The target is a type II toxin-antitoxin system HicB family antitoxin from an unclassified Bosea.

Target sequence: MPRVIALIHQSAGVFGISFPDFPGCLCSADSLDETLRRGTRALTRHVAAMVADGLAIPAPRPLAALRTAPDFAEDIAEAVRIVAVDLPVPEPRPFAPAGAARIGLGWH

Starting nanobody, numbered sequentially along the chain: QWQLVESGGGLVQAGGSLRLSCTASGFTLSDYNVGWYRQTAGNEREWVAFILKTGRTFYADSVKGRFTISRDNAKNTVYLQMNSLKPEDTAVYYCAATDDDGSAYPSLMRYWGQGTPVTVSS

In silico complex, binder last:
Amino acid sequence: MPRVIALIHQSAGVFGISFPDFPGCLCSADSLDETLRRGTRALTRHVAAMVADGLAIPAPRPLAALRTAPDFAEDIAEAVRIVAVDLPVPEPRPFAPAGAARIGLGWH
Amino acid sequence: QWQLVESGGGLVQAGGSLRLSCTASGFTLSDYNVGWYRQTAGNEREWVAFILKTGRTFYADSVKGRFTISRDNAKNTVYLQMNSLKPEDTAVYYCAATDDDGSAYPSLMRYWGQGTPVTVSS
Repeated sequence: MPRVIALIHQSAGVFGISFPDFPGCLCSADSLDETLRRGTRALTRHVAAMVADGLAIPAPRPLAALRTAPDFAEDIAEAVRIVAVDLPVPEPRPFAPAGAARIGLGWH
Repeated sequence: QWQLVESGGGLVQAGGSLRLSCTASGFTLSDYNVGWYRQTAGNEREWVAFILKTGRTFYADSVKGRFTISRDNAKNTVYLQMNSLKPEDTAVYYCAATDDDGSAYPSLMRYWGQGTPVTVSS
């Protein structure tokens, strides 16, 4: 099962988690354990939403590849924890109805 | 009745700067994670920047070092300072808010603004 690299940062007693291969999948909490639990749930929801939109899920890069990418060198150096989490199994068919099909807005 | 209103868009030459504002009414924006998104015709909405309720900020790789998201809770407003603008930054910019945990993915946002167009000319 492919593993997704997560970076955990801390500032002023608050932890944040981010996923370099899933930009925009982010959360924070007051402890490392809670941040990881919430981050894992966030990744599951993020991947499910991408699948529901018909997007291909990117192949996660291993840590060695991320270390050589200039966009992530500082983030990796500043992380208080680096973890690998299993890429979640996407929900085959999300229950949610079609997105907001509003007159004049045209969402999804 | 809730509302998010973006302002500050316009036409600017490459290398220039703009500051976008996103002001909420009908709800307290400090209770929400807030993001900026952009969209070009025929393409999906792209996440640009995100600020968590805690104040921690995150940026898409394409804008790191050039854009800064910030929050002024007293004004119920979130800003996007856009510097060193490039023609590739041309889009309609939207702000969005969610009380949901952990993703700025567009389908997971609860409230959306109507958008403010930004054009960066060469």

All structures here are computed, and the effects on binding are predictions that no experiment has checked.

## Glutamine at 104

The CDR3 mutant p.Ala104Gln ranks lower than the template, the best design so far and at this point the starting nanobody. Binder Ala104 lies against target Gly24, and their backbones share a hydrogen bond. With glutamine, the binder cannot be placed reliably, which may reflect a lack of room where the main chains meet.

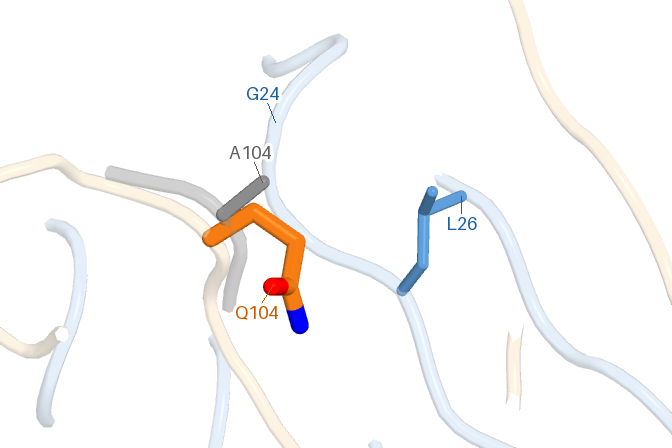
The edit p.Ala104Gln, with the old side chain in gray, the new one in orange, and target Gly24 and Leu26 in blue. In every panel, a dashed line is a polar contact in that particular model; some don't hold up in repeat predictions, and the text doesn't count them.

## Phenylalanine at 102

Also in CDR3, p.Gly102Phe underperforms in silico. Binder Gly102 makes a main-chain hydrogen bond with target Leu26, whereas the mutant has no well-defined binding mode. A rigid ring may be hard to fit into this part of the loop.

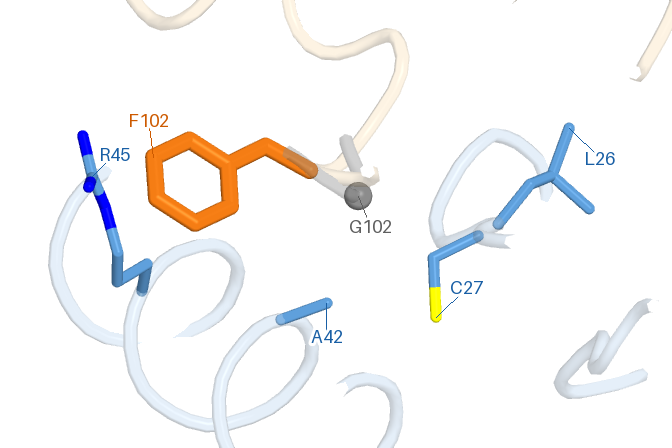
The edit p.Gly102Phe with target Leu26, Cys27, Ala42 and Arg45.

## Tryptophan at 105

The CDR3 edit p.Tyr105Trp leaves the ranking about the same and is not kept. Binder Tyr105 rests on target His46, Ala49, Met50, Asp53 and Leu55, a mostly helical patch, and hydrogen-bonds to Asp53. Tryptophan preserves that bond and most of the packing while reaching target Leu105 and Trp107. Either aromatic hydrogen-bond donor appears to serve.

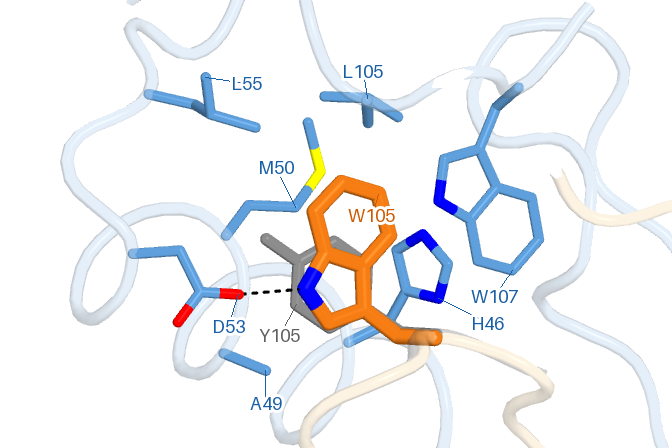
The edit p.Tyr105Trp among target His46, Ala49, Met50, Asp53, Leu55, Leu105 and Trp107.

## Lysine at 108

Predicted affinity decreases with p.Leu108Lys. In the template, this CDR3 leucine packs against target Arg45 and Ala49; for the mutant, no dependable complex emerges. Lysine would bring a positive charge toward the arginine in place of a nonpolar contact, a plausible source of the penalty.

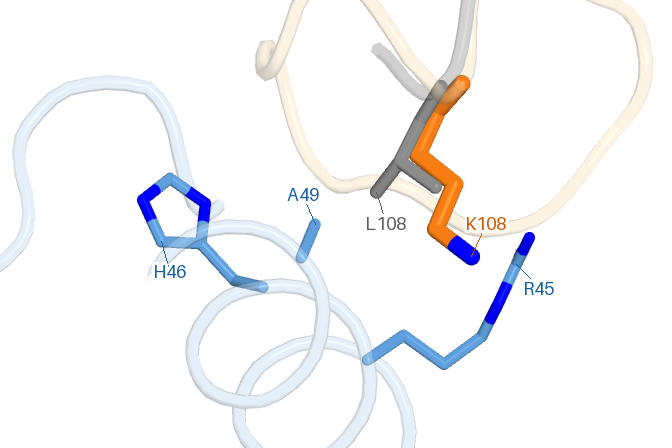
The p.Leu108Lys mutant laid onto the earlier design's pose, with target Arg45, His46 and Ala49.

## Serine at 54

In CDR2, p.Thr54Ser ranks about level with the template, which retains threonine. Both side chains touch target Val14, so the methyl group of threonine seems to add little in this setting.

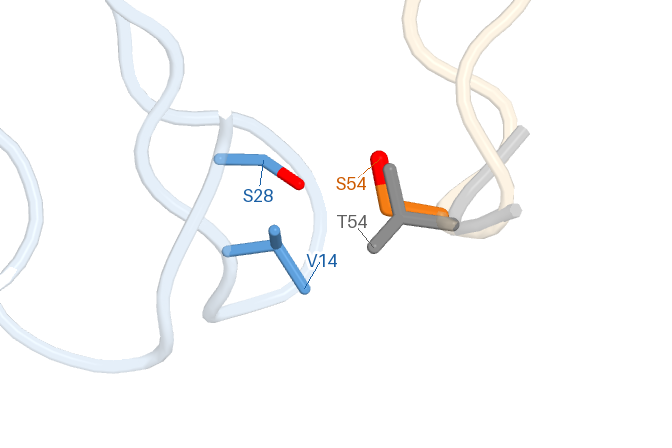
The edit p.Thr54Ser beside target Val14 and Ser28.

## Phenylalanine at 52

The CDR2 mutant p.Leu52Phe ranks far higher and becomes the template. Leucine contacts only target Cys27, while phenylalanine covers Leu26, Cys27 and Ser28 along the same strand. Its neighbors gain contacts too: binder Thr54 meets target Ser28, and binder Arg56 and Phe58 reach target Gly16. The broad, flat ring probably helps the whole loop settle against the target's strands.

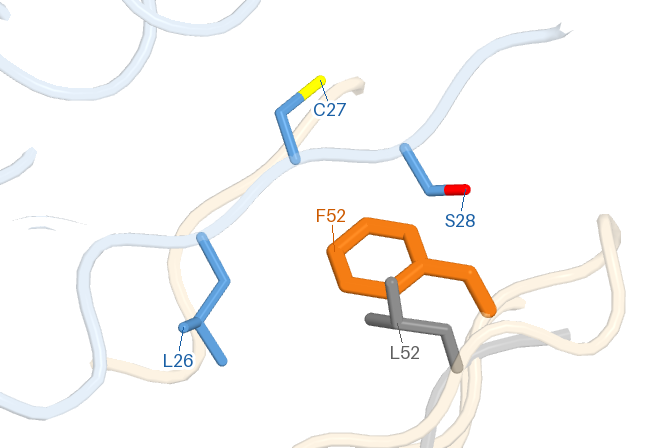
The edit p.Leu52Phe with target Leu26, Cys27 and Ser28.

## Threonine at 52

Against the new template, p.Phe52Thr is inferior by the score. Threonine touches and hydrogen-bonds to target Ser28 but gives up Leu26 and Cys27, and binder Thr54 loses its packing against that serine. Even with another hydrogen bond gained, from binder Ser107 to target Asp53, polar contacts apparently cannot replace the ring's coverage.

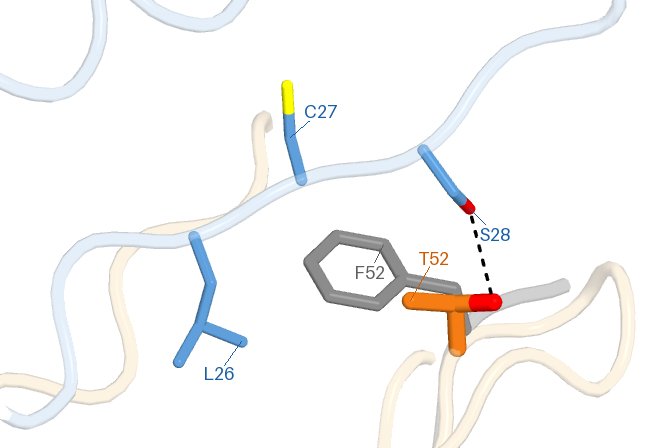
The edit p.Phe52Thr alongside target Leu26, Cys27 and Ser28.

## Glycine at 105

With p.Tyr105Gly, predicted affinity decreases sharply. The tyrosine's packing on the helical patch and its hydrogen bond to target Asp53 disappear, leaving only a glancing contact with target Trp107. Binder Asp101 also loses a salt bridge to target Arg41, and binder Leu108 parts from target Ala49. The ring may therefore steady much of CDR3.

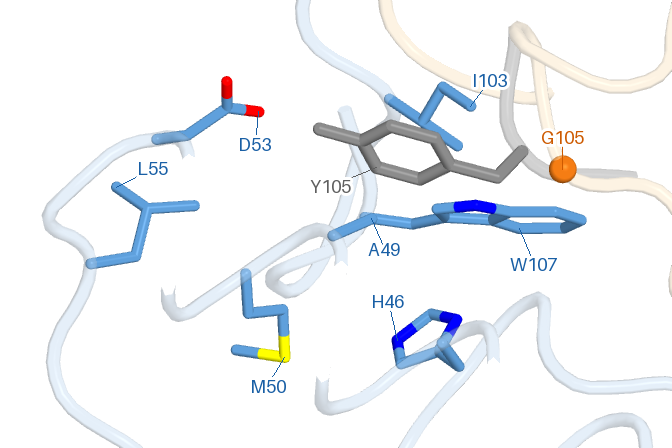
The edit p.Tyr105Gly with target residues including His46, Ala49, Met50, Asp53, Leu55 and Trp107.

## Glutamine at 104 with Phe52

Repeated on the template carrying Phe52, p.Ala104Gln ranks far worse. Glutamine keeps both the backbone hydrogen bond and the packing with target Gly24, while binder Phe58 loses contact with target Ile17. Strain from the longer side chain is possible, but these contacts do not explain so large a drop.

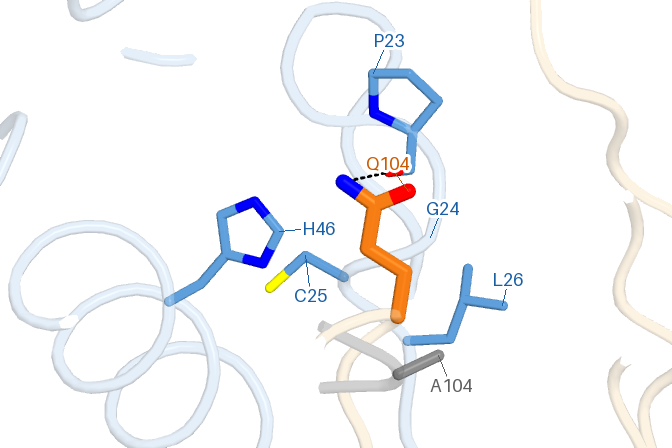
The edit p.Ala104Gln near target Pro23, Gly24, Cys25, Leu26 and His46.

## Arginine at 102

The mutant p.Gly102Arg is roughly equivalent by the score, and glycine stays. In this template, binder Gly102 only grazes target Leu26, Ala42 and Arg45. Arginine packs against target Ala42 but brings its charge near Arg41 and Arg45. Binder Asp101 loses its bridge to target Arg41, while binder Ser107 gains a hydrogen bond to target Asp53. Gains and losses may cancel, and a flexible chain may fit more easily than the phenylalanine tried on the earlier template.

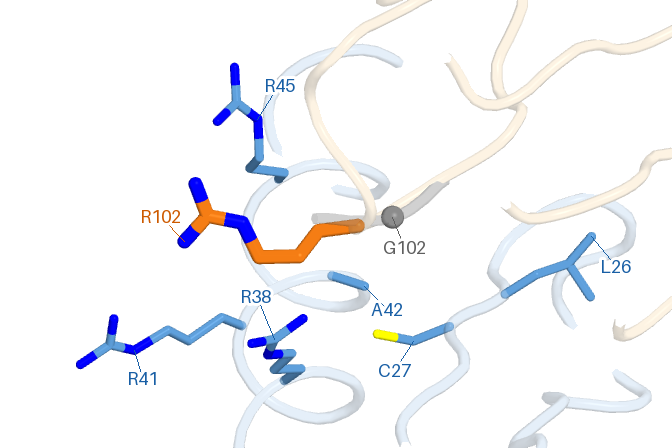
The edit p.Gly102Arg among target Leu26, Cys27, Arg38, Arg41, Ala42 and Arg45.

## Tyrosine at 54

The mutant p.Thr54Tyr underperforms in silico by a wide margin. Binder Thr54 sits against target Val14 and Ser28 and hydrogen-bonds to the latter, whereas tyrosine finds no lasting contact. The backbone bond between binder Ser103 and target Leu26 is lost as well. Since serine is tolerated on the earlier template, this site seems to suit a small hydroxyl-bearing residue.

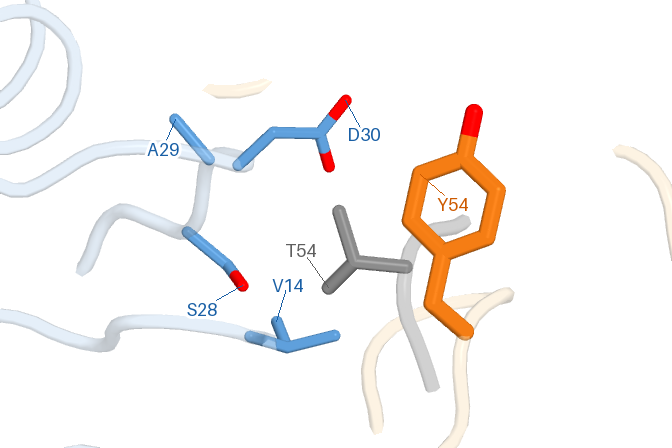
The edit p.Thr54Tyr with target Val14, Ser28, Ala29 and Asp30.

## Serine at 105

A lower ranking follows p.Tyr105Ser. Serine merely brushes target Gly24, His46 and Ala49. As with glycine, binder Asp101 and Leu108 lose their respective contacts with target Arg41 and Ala49. A hydroxyl on so short a side chain seems unable to reach target Asp53 or cover the patch as tyrosine and tryptophan do.

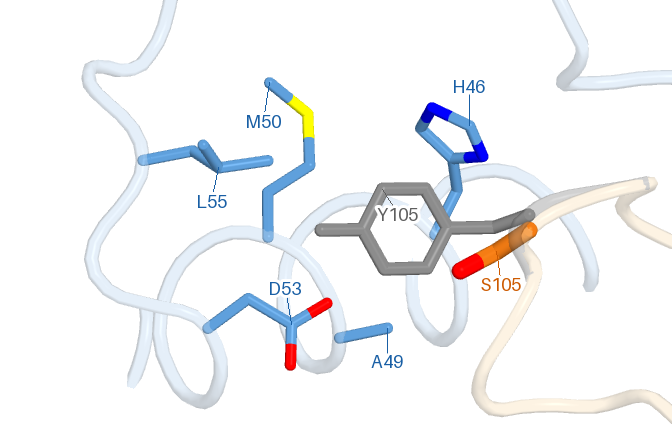
The edit p.Tyr105Ser with target His46, Ala49, Met50, Asp53 and Leu55.

## Threonine at 103

The CDR3 edit p.Ser103Thr is superior by the score and joins Phe52 in the template. Threonine keeps serine's hydrogen bond to target His46 and adds packing against that residue, probably through its extra methyl group. Serine's backbone bond to target Leu26 is not seen in this comparison, so the gain more likely comes from the side chain.

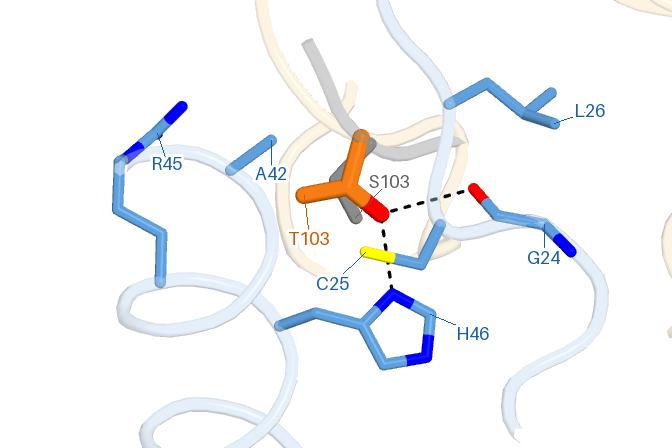
The edit p.Ser103Thr among target Gly24, Cys25, Leu26, Ala42, Arg45 and His46.

## Phenylalanine at 56

Predicted affinity increases with p.Arg56Phe in CDR2, and the edit is carried forward. Arginine touches target Gly16 and Ser28. Phenylalanine instead spreads across two target strands, meeting His9, Gln10 and Ser11 on one and Val14, Phe15 and Gly16 on the other. The glycine's lack of a side chain may leave a flat surface well suited to a ring.

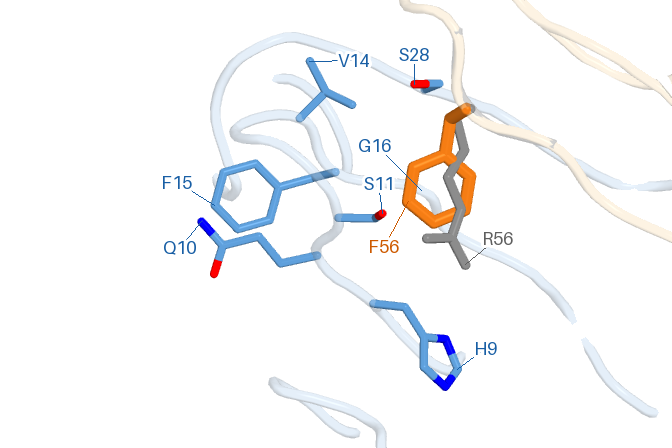
The edit p.Arg56Phe with target His9, Gln10, Ser11, Val14, Phe15, Gly16 and Ser28.

## Leucine at 52

The reversion p.Phe52Leu ranks far lower than the template. Leucine still meets target Cys27 and Ser28 but misses Leu26. Binder Thr103 loses the backbone bond it makes to target Leu26 in this template, and binder Thr54 separates from target Ala29. New contacts from binder Asp61 to target Asp71 and Phe72, and from binder Asp101 to target Arg38, do not compensate. The ring appears to matter even with Thr103 and Phe56 present.

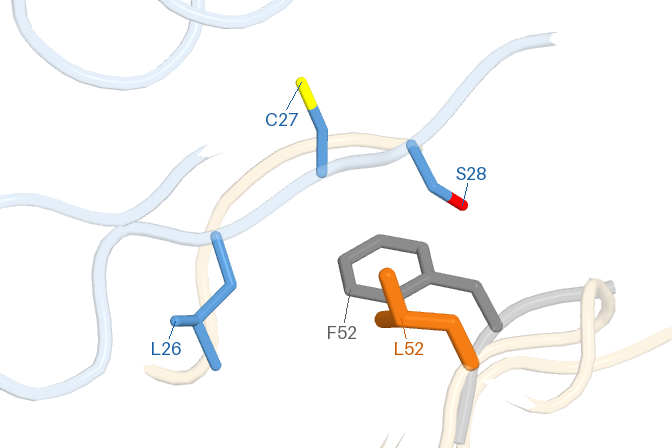
The edit p.Phe52Leu beside target Leu26, Cys27 and Ser28.

## Tyrosine at 107

In CDR3, p.Ser107Tyr ranks worse. Serine has only marginal contact with target Ala49 and Asp53, and tyrosine, despite its size, just skims Ala49. Binder Thr103 gains a hydrogen bond to the backbone of target Gly24, but binder Trp47 and Leu108 lose their packing with target Pro23 and Ala49, respectively. The added bulk seems to disturb existing contacts without finding a surface of its own.

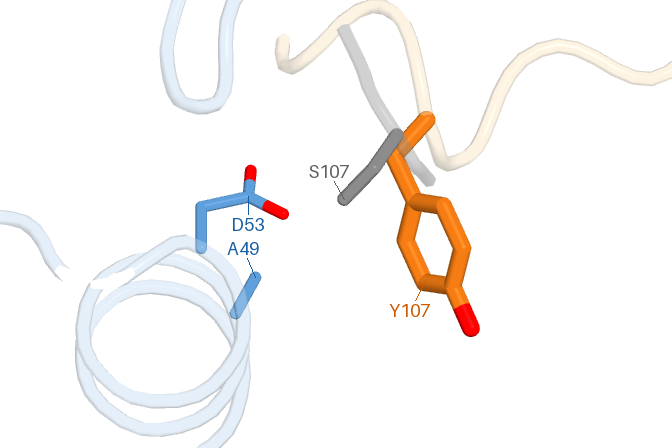
The edit p.Ser107Tyr near target Ala49 and Asp53.

## Asparagine at 58

The CDR2 mutant p.Phe58Asn underperforms in silico. Binder Phe58 spans target Gly16, Ile17, Ser18 and Leu26, of which asparagine retains only Leu26. Binder Thr54 also loses target Ala29, although binder Asp61 gains target Phe72. A small polar amide is probably a poor substitute for the ring on this strand surface.

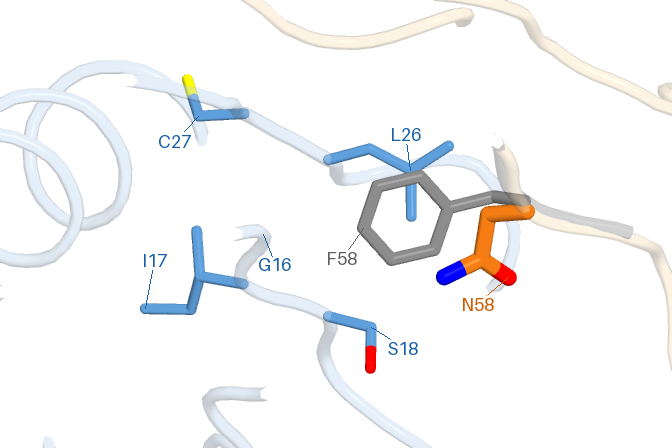
The edit p.Phe58Asn with target Gly16, Ile17, Ser18, Leu26 and Cys27.

## What the predictions favor

The best design overall, p.Leu52Phe/p.Arg56Phe/p.Ser103Thr, ranks far higher than the starting nanobody, and its interface is predicted with confidence.

Final sequence: QWQLVESGGGLVQAGGSLRLSCTASGFTLSDYNVGWYRQTAGNEREWVAFIFKTGFTFYADSVKGRFTISRDNAKNTVYLQMNSLKPEDTAVYYCAATDDDGTAYPSLMRYWGQGTPVTVSS

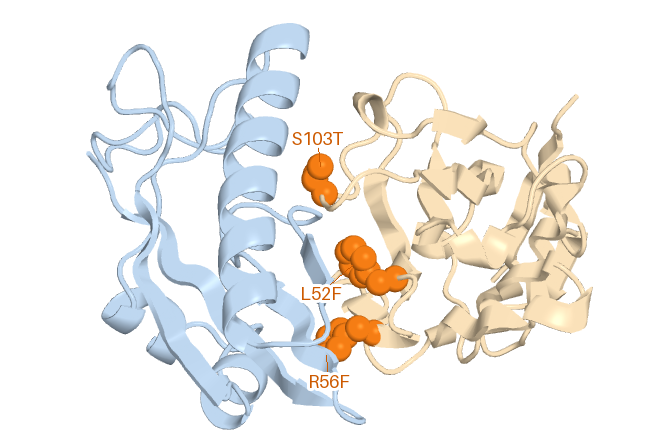
The final complex, with the target in pale blue, the binder in pale orange, and the side chains changed by p.Leu52Phe/p.Arg56Phe/p.Ser103Thr as orange spheres.

Against the target's strands, the predictions favor an aromatic CDR2, with phenylalanine at binder positions 52, 56 and 58 and a small threonine or serine at 54. Target Leu26 is the hub, contacted by binder Trp47, Phe50, Phe52 and Phe58 and by the backbone of Thr103.

In CDR3, they favor threonine at 103 against target His46, alanine at 104 against target Gly24, a large aromatic hydrogen-bond donor at 105, and nonpolar leucine at 108. Salt bridges from binder Asp100, Asp101 and Lys64 to target Arg45, Arg41 and Asp75, respectively, complete the modeled interface, though no mutant tests them directly.

The predictions disfavor giving up the binder's rings at 52, 58 or 105, lengthening the side chain at 104, and placing a positive charge at 108. Rings appear to help where there is a surface to cover, and those tried at 54, 102 and 107 all lower predicted affinity.